The target was a YbaK/aminoacyl-tRNA synthetase-associated domain-containing protein from Bacillaceae.

Its sequence: MREMPEVVESFDYLIRTQFSFDVDEWALSCIMDGLGEQQVNINAYFHSKTNDGTHLVKLVLGSSEAETSQDLQALRRVLRGYGLGFKERQVIQVVKLPAGKSGQLNDLFGALWCELQVESMYLGENTNVFLDTSDIERAIDILSDPVMFVCEKNC

The starting minibinder: GLLEAANAYVAEAVEKGYTDPFDVVDYIFDQFRENPIEEIKAFMAPGDESPYSIDYTVAAQNLKDYLEEYGSDLFKSLAN

Folding the sequences together gives this model.
């Protein structure tokens, strides 16, 4: 019996600014205080402790709908004030995912992993999914295609 | 060109009340990203692969250094 490629519906998305930086616990707590004092909302947040004992942090600022220049400048000032280096990357925020529907993370990752690198994937407000990829233009093309194929696999 | 666009954005930022050189630099990068042009590439770190993913610390310093050397008197006066 011939195996057919799986087809899924395309996704709605936004492009957001992801900040990423390496930091110890004390500085991380101070950064979070600094954002709170300026009433800057964190739309999505991820961190993982690395083998060095530092924390790799990735976060997206603003509301689930948009970020402002003031949001971005607030964090830039805080990080710069502590002498911390950081990267800014454009990432995909997948929006309007139906509540209670299973398999959506599988569909998202499954469409991408054979075409590009998914550097990180995390959740934020409204259970939106955030995708940090090696090729954002290609990822957008794949996810916005009205006919989206998943990568072939044999489990 | 690049310098003319950057000098115009400096004037805009100062008119909006920005006084710190890095706040002005951040404003300029935000404008370059909204109007995606090749100019942002001039300030990327050697390891950056695209204008959509940059070492912002390095890029911001590179633009600041560029404007301190070649920019308008308006930007140079911010450095005090």
């Amino acid at each position: 019996m011939r195996e057919m490629p799986e087809v899924v519906e395309s996704f709605d998305y936004l492009i957001r600014t992801q900040f990423s930086f390496d930091v110890d616990e004390w500085a991380l707590s101070c950064i979070m205080d600094g954002l709170g004092e300026q009433q800057v909302n964190i739309n999505a947040y991820f961190h993982s402790k690395t083998n060095d004992g530092t924390h790799l942090v990735k976060l997206v600022l603003g509301s689930s709908e948009a970020e402002t220049s003031q949001d971005l400048q607030a964090l830039r000032r805080v990080l710069r004030g502590y002498g911390l280096g950081f990267k800014e990357r454009q990432v995909i925020q997948v929006v309007k995912l139906p509540a209670g529907k299973s398999g959506q993370l599988n569909d998202l990752f499954g469409a991408l992993w054979c075409e590009l690198q998914v550097e990180s994937m995390y959740l934020g407000e409204n259970t939106n999914v955030f995708l940090d990829t090696s090729d954002i233009e290609r990822a957008i093309d794949i996810l916005s295609d009205p006919v989206m194929f998943v990568c072939e696999k044999n489990c | 060109g690049l310098l003319e666009a950057a000098n115009a954005y400096v004037a805009e930022a100062v008119e909006k009340g920005y006084t710190d050189p890095f706040d002005v630099v951040d404003y300029i990068f935000d404008q370059f990203r909204e109007n995606p042009i090749e100019e942002i590439k001039a300030f990327m770190a050697p390891g950056d692969e695209s204008p959509y993913s940059i070492d912002y610390t390095v890029a911001a310093q590179n633009l600041k250094d560029y404007l301190e050397e070649y920019g308008s008197d308006l930007f140079k006066s911010l450095a005090n």

Every structure and outcome here was computed, and none was confirmed by experiment.

The first variant combined I54D and T57I. The binder's strand residue Ile54 paired backbone to backbone with target Glu88, while its Thr57 rested against target Gly85 and hydrogen-bonded to the Phe86 backbone. The predicted change in binding was a large decrease. No reliable pose emerged, so the parent stayed. Either substitution may have disturbed the backbone pairing.

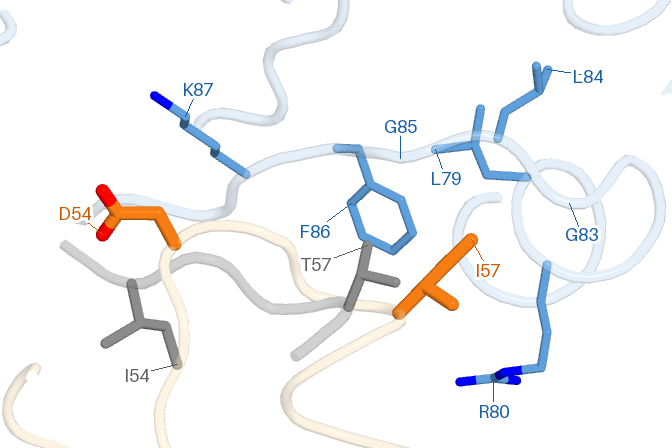
I54D and T57I near target Gly85, Phe86 and Lys87, with old side chains gray, new ones orange and target residues blue. In every panel, a dashed line is a polar contact in that particular model; the description keeps to bonds found in a majority of the models.

Next came D30S, in the binder's second helix, where Asp30 formed a salt bridge with target Arg76. Here the substitution sharply lowered predicted binding. The binder could not be placed with confidence, probably because a short, neutral serine could not replace the charge facing that arginine.

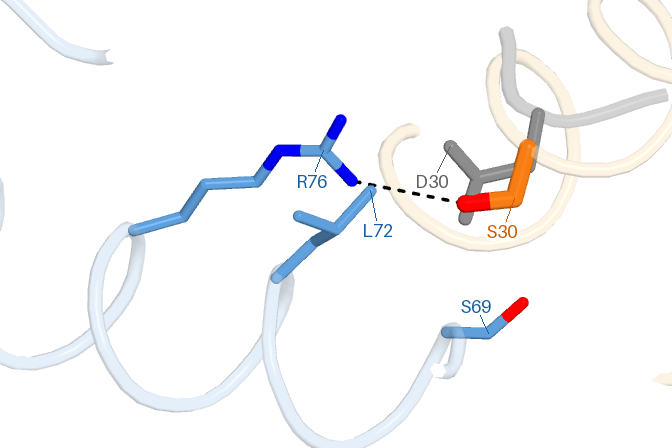
D30S beside target Ser69, Leu72 and Arg76.

D26N was then paired with A60Y. Binder Asp26 lay against target Gln73 and Arg76 and made a salt bridge to Arg80, which binder Ala60 only grazed. Against the parent, this variant lost on predicted affinity. Its pose was uncertain, and either the missing charge or the bulky tyrosine could have been responsible.

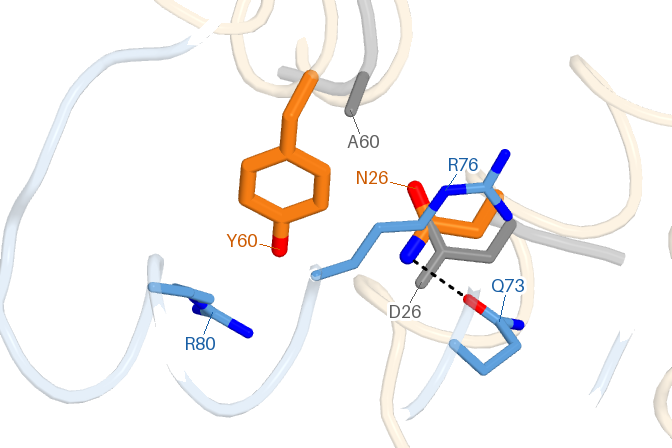
D26N and A60Y with target Gln73, Arg76 and Arg80.

D26N appeared again with D55I, at a binder strand position that brushed target Phe86 and Lys87. Next to the parent, this variant was predicted to bind far worse, and it had no dependable pose. The steeper drop suggested that the substitution accompanying D26N also mattered.

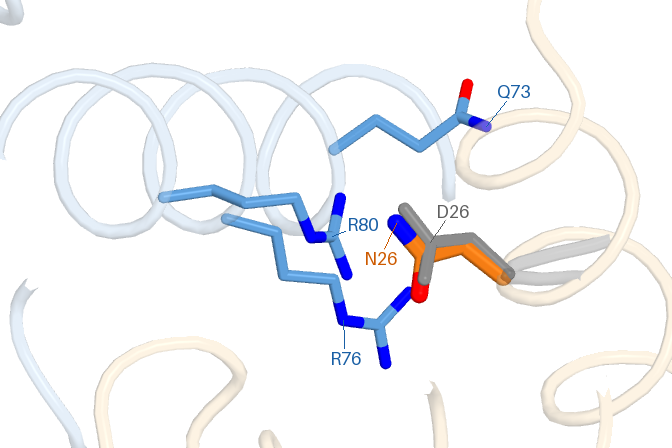
D26N, overlaid on the parent's pose, near target Gln73, Arg76 and Arg80.

D26K and Y52H changed that same aspartate along with the binder's loop residue Tyr52, which paired with the backbone of target Gln90 and leaned on Gln90 and Ile136. So, variant versus parent: the variant bound much more weakly in the prediction. Its placement was unresolved. Lysine would plausibly repel the target's arginines, though the smaller histidine may have contributed.

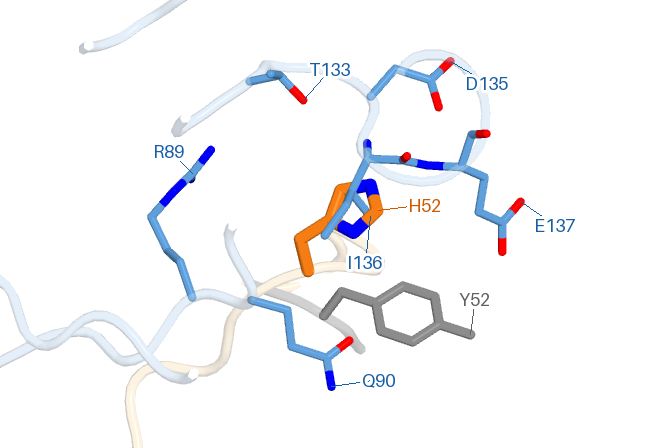
Y52H, overlaid on the parent's pose, near target Gln90, Ile136 and Glu137.

What about D26A alone, trimming the binder's partner for target Arg80 to a methyl group? With it introduced, the verdict for predicted binding was impairment. Ala26 still touched target Arg76, but the salt bridge and the Gln73 contact were gone. Elsewhere, binder Tyr18 lost its hydrogen bond to target Gln73, and binder Asp30 came near the like-charged target Glu88. The acid at position 26 apparently helped seat this helix.

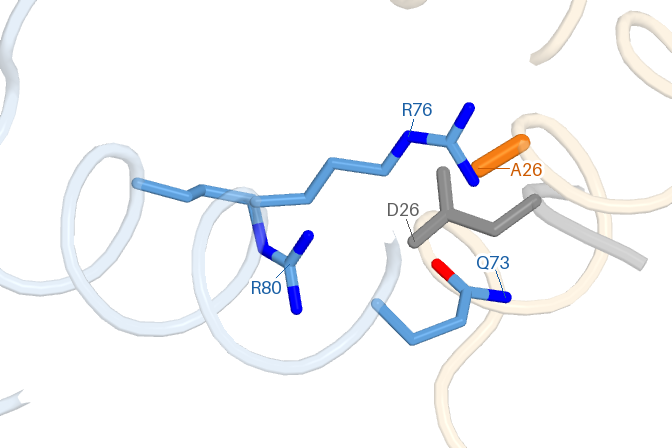
D26A facing target Gln73, Arg76 and Arg80.

R33H came together with Y52I. Binder Arg33 formed a salt bridge with target Glu88, though close to the positive Arg76, and binder Tyr52 lay against target Gln90 and Ile136. The computed effect on binding was a steep decrease. Without a trustworthy pose, the loss of the bridge and the loss of the aromatic ring both remained possible causes.

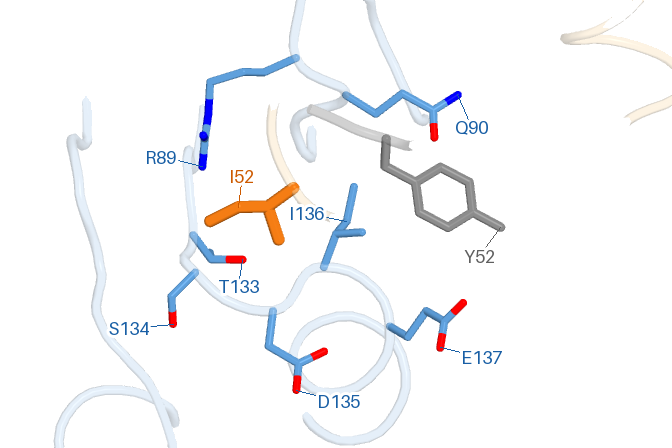
Y52I, overlaid on the parent's pose, beside target Arg89, Gln90 and Ile136.

Y18T and D30L replaced the binder's tyrosine that hydrogen-bonded to target Gln73 and its aspartate that paired with target Arg76. Here the substitutions greatly lowered predicted binding and left the pose in doubt. That fitted a need for charge at position 30, although Y18T could have shared the blame.

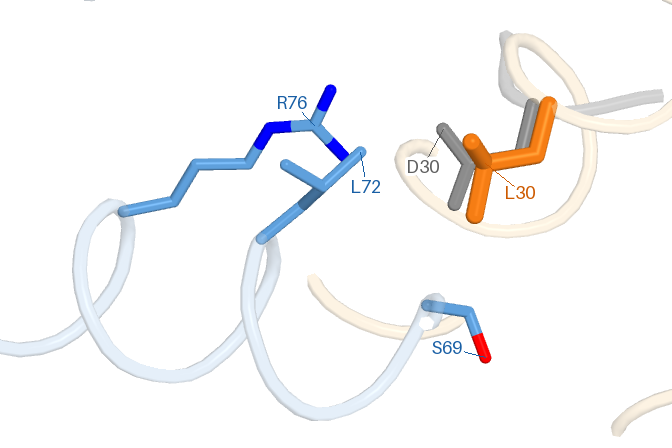
D30L with target Ser69, Leu72 and Arg76.

F22W and N35K both fell in the binder's second helix, where Phe22 rested on target Arg80 and Asn35 had no lasting target contact. Against the parent, this variant won on predicted affinity and became the new parent. Trp22 still lay on Arg80, Lys35 found no steady partner, and binder Tyr18 lost its hydrogen bond to target Gln73. A broader ring may have suited the arginine's flat, charged end, but neither substitution was tested alone.

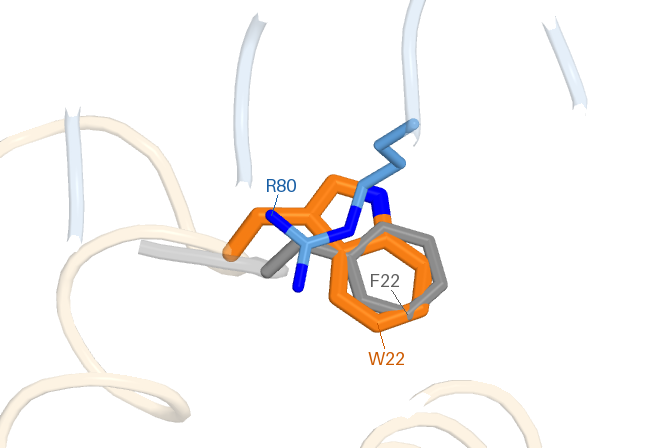
F22W next to target Arg80.

R33H then returned with A60V, altering the binder's bridge to target Glu88 and its alanine near target Arg80. Compared with the new parent, this variant was modelled to bind far worse, with no convincing pose. Both variants carrying His33 had now fared badly, which pointed toward the bridge without isolating it.

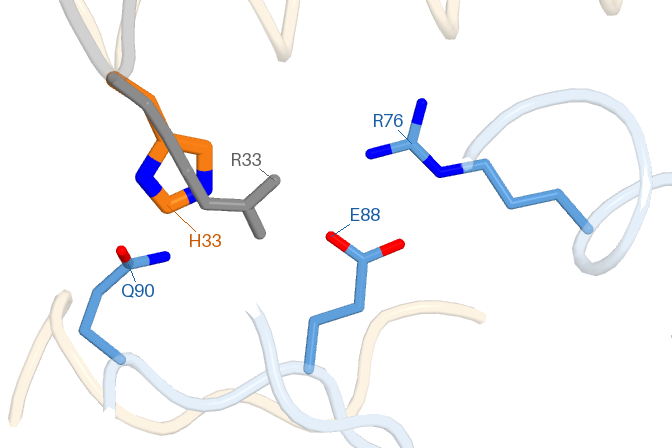
R33H among target Arg76, Glu88 and Gln90.

K41E reversed a charge in the binder's third helix, where Lys41 made no consistent contact with the target. So, K41E versus the parent: predicted binding was weaker. Glu41 made no such contact either, and the interface offered no explanation.

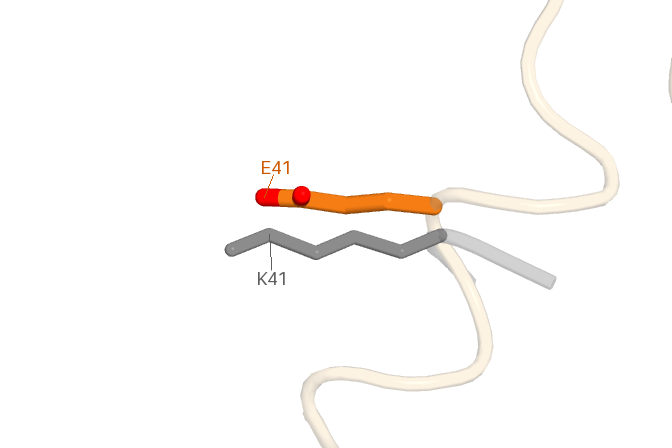
K41E, with no target residue near enough to show.

D26M and D30L put hydrophobic side chains in place of the binder's acids that bridged to target Arg80 and Arg76. In this parent, Asp30 also hydrogen-bonded to target Ser69. With both introduced, the computed verdict for binding was severe impairment. No clear pose was found, plausibly because both arginines had lost their countercharges.

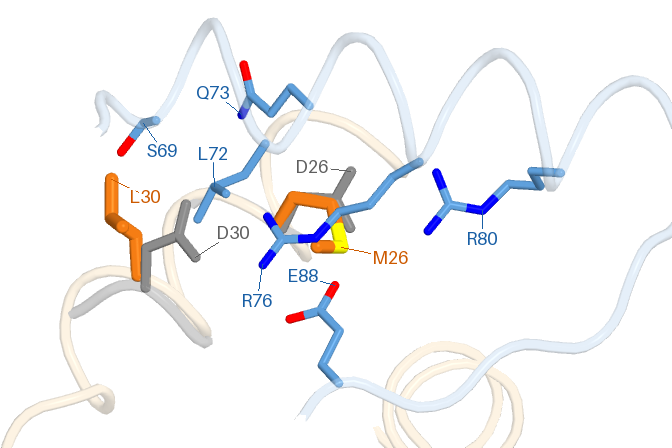
D26M and D30L, overlaid on the parent's pose, near target Ser69, Arg76 and Arg80.

S53V and I54R took us back to the binder's strand, where Ser53 lay against target Arg89 and Ile54 paired with the target's Glu88 backbone. The predicted change in binding was a large drop. The docking was uncertain, but valine removed a hydroxyl, and the added arginine may have been unwelcome near target Arg89.

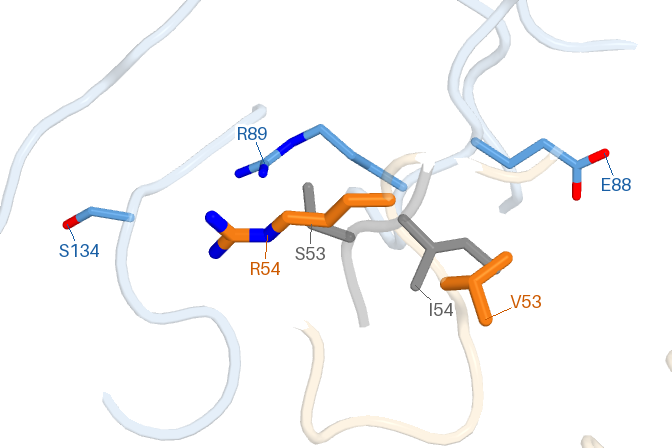
S53V and I54R alongside target Glu88, Arg89 and Ser134.

E39K and K41E swapped two charges in the binder's third helix, neither in steady contact with the target. Here the pair raised predicted binding, and both were carried forward. Neither new residue engaged the target, and binder Tyr18 stopped resting on target Gln73, so the contacts did not explain the gain. Since K41E alone had hurt, Lys39 evidently helped alongside Glu41, though it was never tried by itself.

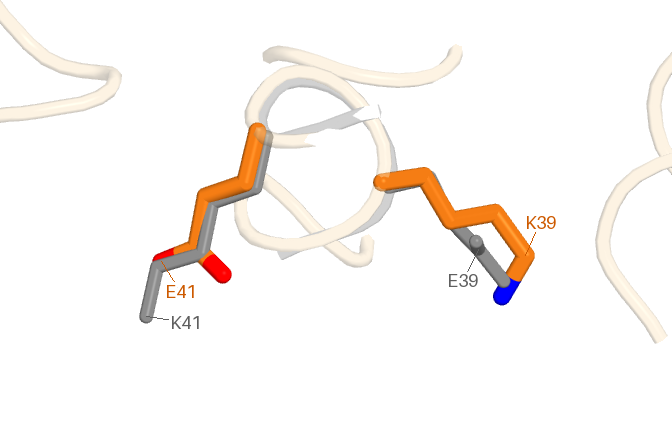
E39K and K41E, with no target residue close enough to draw.

P36D changed a binder loop proline that had no regular contact with the target. Against the parent, this variant came out ahead on predicted affinity and replaced it. Asp36 gained no target partner. Altered loop flexibility or overall charge might have helped, but the contacts gave no answer.

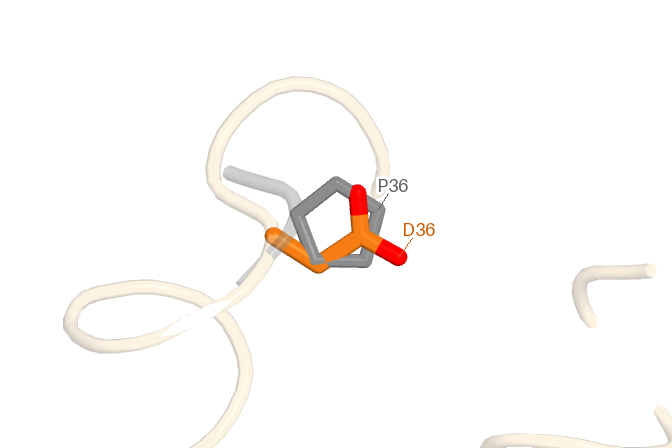
P36D, with no target residue within drawing range.

D23Q was combined with S53W. Binder Asp23 made a salt bridge to target Arg77 and a backbone hydrogen bond to Gln73, while binder Ser53 touched and hydrogen-bonded to target Arg89. Next to the parent, this variant was predicted to bind much worse. Gln23 kept only the backbone bond. Trp53 lost the hydrogen bond to Arg89, but lay against target Arg89, Glu119, Thr133 and Ser134 and bonded to the Thr133 backbone. The added surface apparently could not make up for the lost polar contacts.

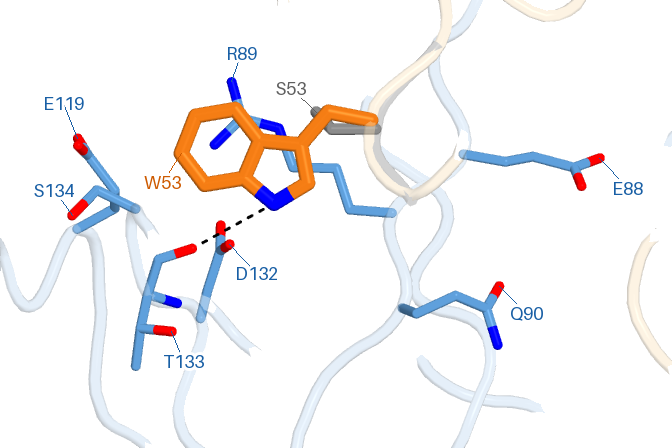
S53W among target Arg89, Glu119, Thr133 and Ser134.

The best design therefore carried F22W, N35K, P36D, E39K and K41E. It had a confidently modelled interface and was predicted to bind far better than the start.

Its sequence: GLLEAANAYVAEAVEKGYTDPWDVVDYIFDQFREKDIEKIEAFMAPGDESPYSIDYTVAAQNLKDYLEEYGSDLFKSLAN

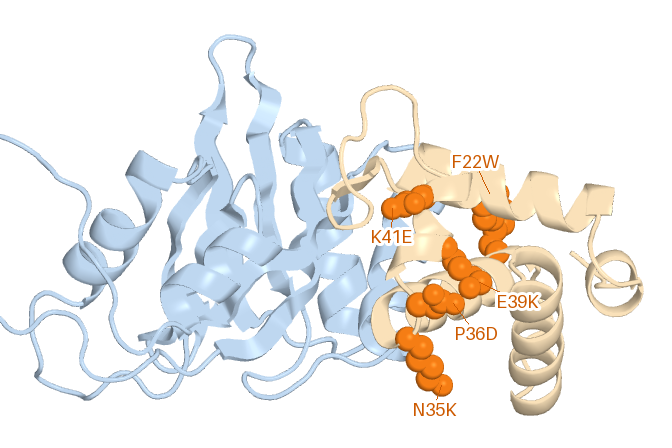
The final complex, with the target pale blue, the binder pale orange and side chains changed from the start as orange spheres.

So what did this target want from a binder? The predictions favored an acidic helix face, with Asp23, Asp26 and Asp30 meeting target Arg77, Arg80 and Arg76, respectively. Single substitutions supported this directly at positions 26 and 30. Flanking those acids, the favored design placed an aromatic Trp22 on target Arg80 and a positive Arg33 opposite target Glu88.

The predictions also favored keeping the binder's Tyr52, Ile54, Tyr56 and Thr57 paired with the target backbone at Gln90, Glu88 and Phe86. That stretch had aromatic rings at 52 and 56, small hydroxyl side chains at 53 and 57, and a hydrophobe at 54, although Tyr56 was never varied and the others changed only in double substitutions. The changes to avoid were removing the helix's acids and, less certainly, shortening Arg33, replacing Tyr52, enlarging Ser53 or putting a charge at 54. Every predicted gain left the salt bridges and backbone pairing intact, and most of the retained substitutions lay outside the contact surface.